Designing a nanobody against a Paenibacillus DUF3850 protein

The starting design was a 126-residue nanobody that sat against the strands of a DUF3850 domain-containing protein from Paenibacillus.

Target sequence: MKPKLHKLKLSPEYFRDVRSGLKTFEVRKNDRSYKLGDLLMLREYNPTTKEFTGEAVLRRVSYMLSDPVYVKEGYVILGLDSSRR

Starting nanobody: EVQLVESGGGLVQPGGSLRLSCAASGFTFSKYDLYWVRQAPGKGLEWVATILYNGNNQYYVDSVKGRFTISRDNAKKSLYLQMNSLRAEDTAVYYCARDREPGSDSTVDGAGMAYRGQGTLVTVSS

All structures were modelled, and effects on binding were predicted from them rather than measured. Numbering is sequential along each chain, without an antibody scheme.

The binder's CDR3 loop ran along target residues K4 to K9, pairing backbone to backbone with part of that stretch. Binder aspartates formed salt bridges with the target's K7, K9 and R43. CDR2 lay over target M41, G54, A56 and L58, while the binder's framework residue W47 rested on target L5 and L39.

The first candidate carried Y59→L + D105→Q. The tyrosine had covered target M41, A56 and L58 and hydrogen-bonded to the A56 backbone; the aspartate had formed salt bridges with target K9 and R43. Predicted binding was essentially unchanged, so the starting design remained the current lead. Leucine kept only the M41 contact, and glutamine gave up the salt bridges but still held the K9 backbone. New contacts from binder L52 and Y53 may have compensated.

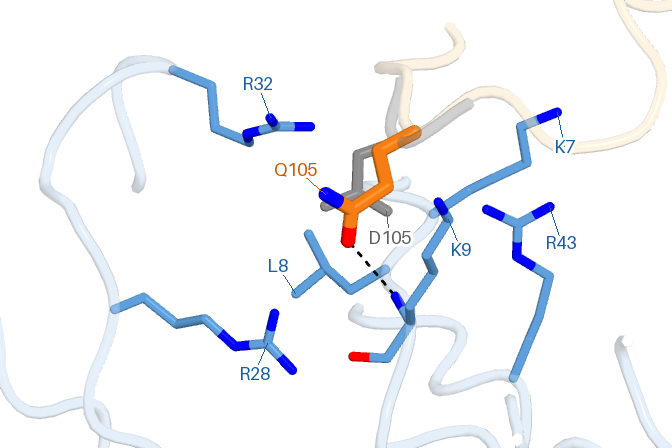
D105→Q near target K9, R28 and R43, with the old side chain gray, the new one orange and target residues blue. The close-ups each come from a single predicted structure, whose polar contacts are dashed; some don't hold up in repeat predictions, and the text doesn't count them.

V108→I altered a CDR3 residue that lay against target L5 and paired with its backbone. This left predicted binding about the same. Isoleucine preserved both interactions, and its extra carbon apparently added little.

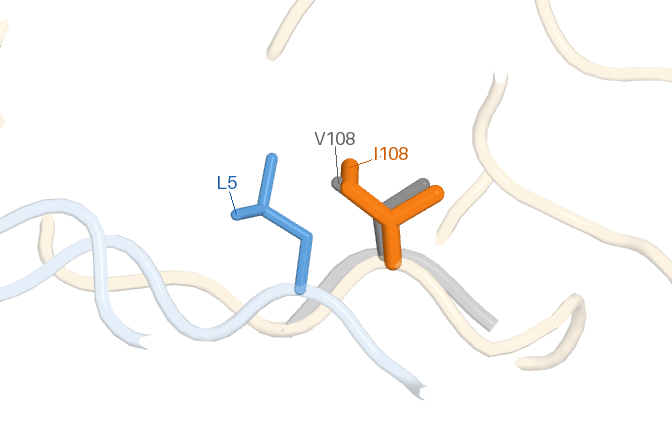
V108→I beside target L5.

Next came D105→W + T107→Q. Besides its salt bridges, the aspartate had touched target L8 and bonded to the K9 backbone, while the threonine had contacted target K4 and H6. Predicted binding was reduced. Tryptophan leaned on target K9 and F52, glutamine made only glancing contacts, and binder G103 and S106 lost backbone hydrogen bonds to the strand. Together, the larger side chains probably displaced the loop.

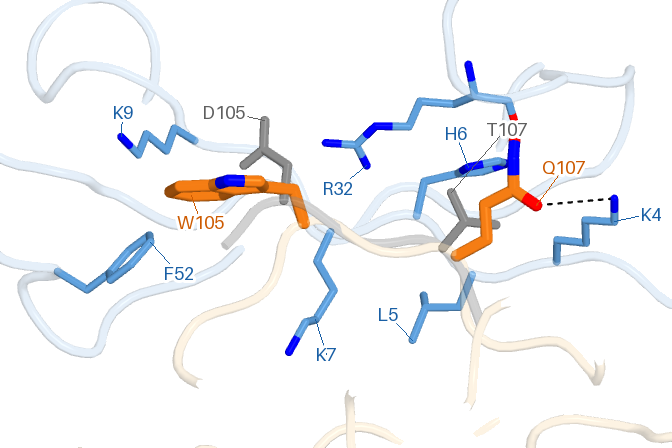
D105→W + T107→Q with target K4, H6, K9, R32 and F52.

In CDR2, Y53→I replaced a tyrosine that only grazed target F52. Predicted binding held steady. Isoleucine found no lasting contact, suggesting that this position contributed little with either residue.

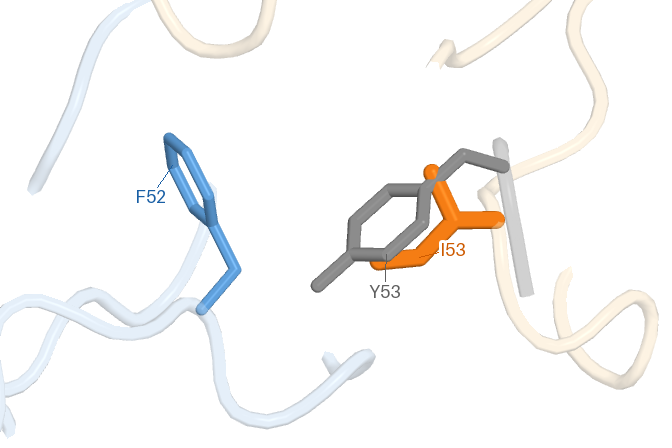
Y53→I near target F52.

G103→A + S106→D changed two residues that had bonded through their backbones, the glycine to target K9 and R43 and the serine to target K7. The pair reduced predicted binding. Alanine touched target F52 but lost both of glycine's bonds, whereas aspartate kept the K7 pairing and added a backbone bond to target R32. The lost bonds are a plausible cause, although neither change was tested alone.

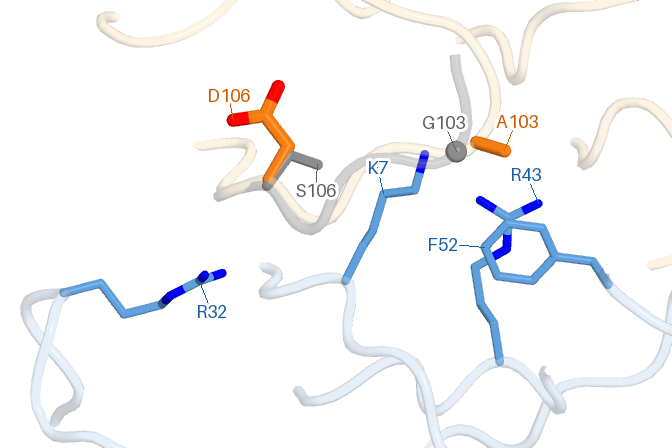
G103→A + S106→D with target K7, R32, R43 and F52.

N54→K put a long, positive side chain where a CDR2 asparagine had scarcely reached target G54. Predicted binding improved, and this candidate became the current lead. Lysine formed a salt bridge with target E51, hydrogen-bonded to the F52 backbone and lay along F52, T53 and G54. Its reach and charge seem to have outweighed the loss of binder Y35's contacts with target K7.

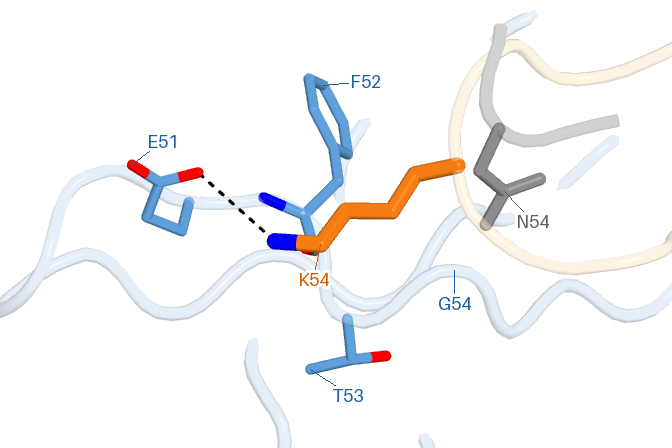
N54→K beside target E51, F52, T53 and G54.

Q58→K added a positive charge at a CDR2 position with no stable target contact. There was no appreciable shift in predicted binding, and the change was not kept. Lysine also stayed clear of the target, so its charge presumably had no partner.

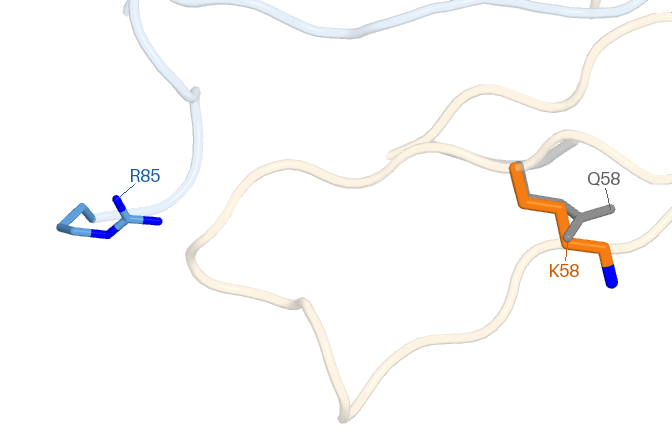
Q58→K shown with target R85.

D99→L removed a CDR3 carboxylate that had formed a salt bridge with target K7. The result was reduced predicted binding. Leucine still touched that lysine but could not balance its charge, which probably mattered more than the scattered contacts gained elsewhere.

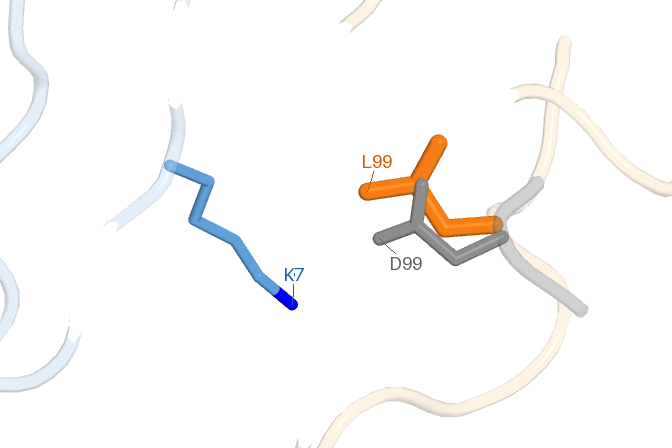
D99→L beside target K7.

Q58→E tried a negative charge in place of the same unengaged glutamine. Predicted binding stayed level with the current lead. Glutamate made no persistent contact either, so the position appeared indifferent to charge.

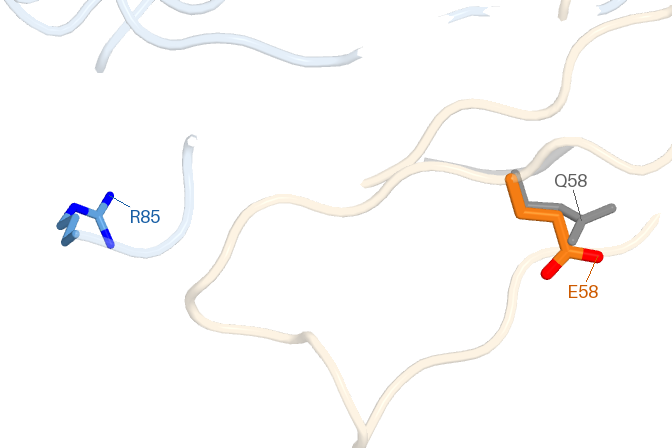
Q58→E shown with target R85.

K54→Q + S104→Y replaced the lysine that paired with target E51 and a serine whose backbone bonded to target R43. Predicted binding was reduced. Glutamine retained the bond to the target's F52 backbone but lost the salt bridge, and tyrosine had no steady hold on the target. Either loss could have been responsible.

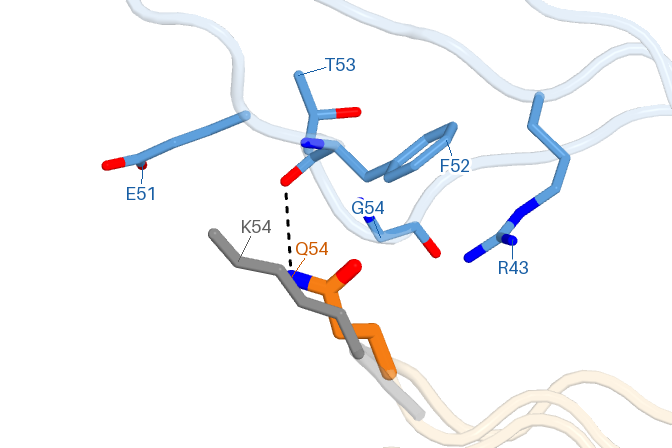
K54→Q with target E51, F52, T53 and G54.

G103→D returned to the glycine whose backbone bonded to target K9 and R43. This improved predicted binding, and the change joined N54→K in the current lead. Aspartate kept the K9 bond, lost the R43 bond and settled against target F52. Alanine had also touched F52, so that contact alone was an unconvincing explanation. Keeping the K9 bond while bringing negative charge near a basic patch may have helped, though the aspartate formed no salt bridge.

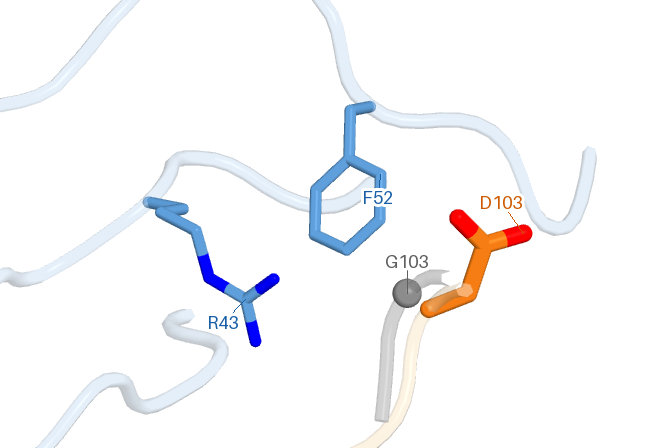
G103→D near target R43 and F52.

L52→F enlarged a CDR2 leucine that rested on target M41 and R43. With the ring in place, predicted binding was reduced. Phenylalanine kept both neighbours and also reached target A56, so the contacts did not explain the decline.

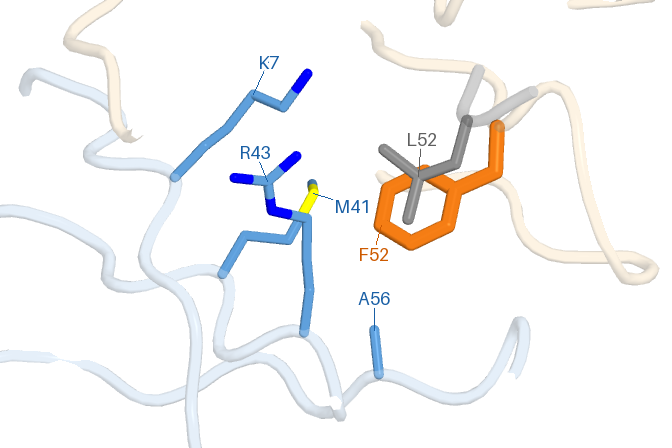
L52→F among target K7, M41, R43 and A56.

K54→S shortened the side chain that had stretched along target E51 to G54. It reduced predicted binding. Serine made no lasting contact, and binder L52 also came away from target M41 and R43. This single change supported the view that the site called for lysine's length and charge.

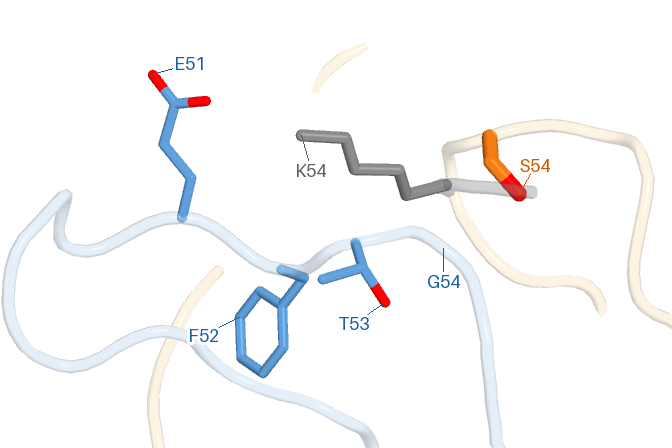
K54→S with target E51, F52, T53 and G54.

In G55→L + S104→A, the glycine had only brushed target G54, and the serine had bonded through its backbone to target R43. Predicted binding improved, and both changes entered the current lead. Leucine lay against target G54 and E55, while alanine preserved the R43 bond. Binder P102 gained a backbone bond to target R43, and binder D105 a salt bridge with target R28, although binder D33 lost its salt bridges. Added CDR2 packing and a resettled CDR3 could each have contributed.

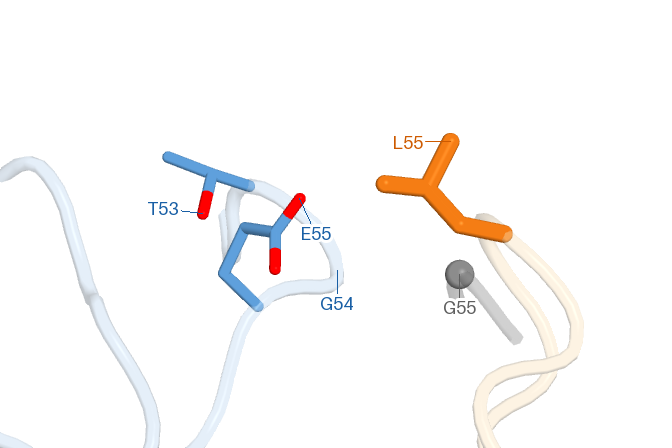
G55→L beside target T53, G54 and E55.

S106→E + V108→R placed long, charged side chains on the residues that paired with the backbones of target K7 and L5. Predicted binding was reduced. Glutamate gained a salt bridge with target R32 and arginine a backbone bond to target K4, but both original pairings disappeared, as did binder D105's bond to the target's K9 backbone. The new contacts apparently could not replace the alignment of loop and strand.

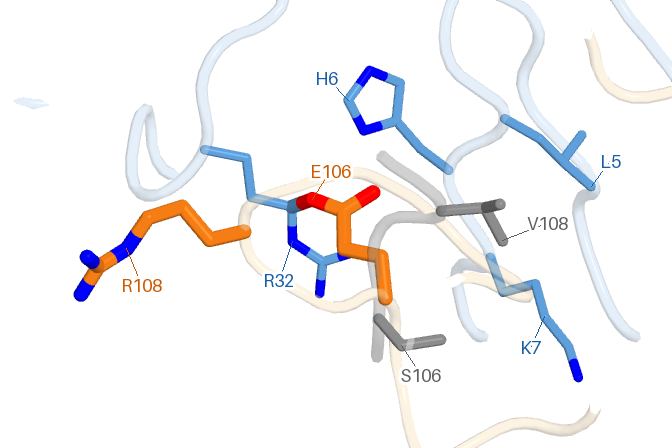
S106→E + V108→R with target L5, H6, K7 and R32.

T50→L + Y59→G changed two CDR2 residues seated on target M41; the tyrosine had also touched target A56 and bonded to its backbone. Predicted binding was sharply reduced. Leucine reached target L5, K7 and M41, but glycine hardly met the surface, and binder W47 and L55 each lost a contact. Since leucine at position 59 had been tolerated in an earlier pair, removing the side chain entirely may have uncovered the hydrophobic patch. Crowding at position 50 could not be excluded.

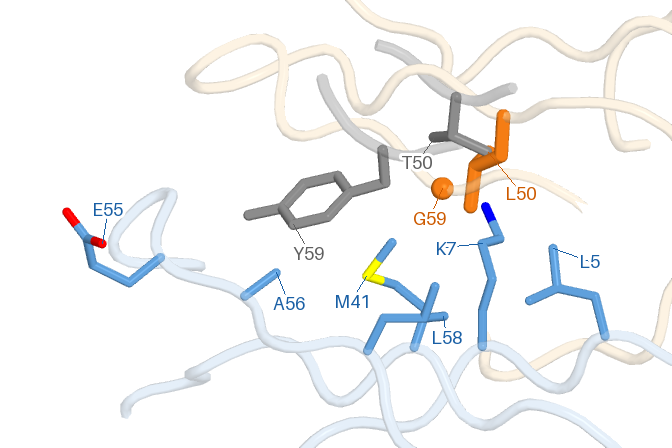
T50→L + Y59→G with target L5, K7, M41, A56 and L58.

The best design overall carried N54→K + G55→L + G103→D + S104→A. Its predicted binding was greatly improved over the start, and its interface was modelled with confidence.

Final nanobody: EVQLVESGGGLVQPGGSLRLSCAASGFTFSKYDLYWVRQAPGKGLEWVATILYKLNNQYYVDSVKGRFTISRDNAKKSLYLQMNSLRAEDTAVYYCARDREPDADSTVDGAGMAYRGQGTLVTVSS

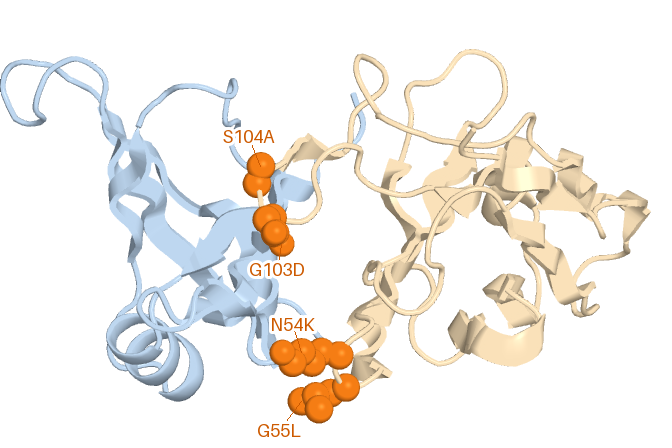
The final complex, with the target pale blue, the binder pale orange and side chains that differ from the start as orange spheres.

Against this target, the predictions favored a CDR3 whose S106 and V108 paired with the backbones of target K7 and L5, with T107 against target H6; isoleucine served equally at 108. They favored acidic residues near the target's basic surface, at binder positions 99 and 103, and a small residue at 104. Binder D105 held the target's K9 backbone, though glutamine was tolerated there in one pair. In CDR2, they favored lysine at 54 to reach target E51, leucine at 55 (tested only with alanine at 104), and a sizeable hydrophobic side chain at 59 over target M41. Binder positions 53 and 58 mattered little in the variants tried. The predictions argued against removing the charge at 54 or 99, placing phenylalanine at 52, combining a larger residue at 50 with glycine at 59, and adding CDR3 bulk that cost backbone hydrogen bonds.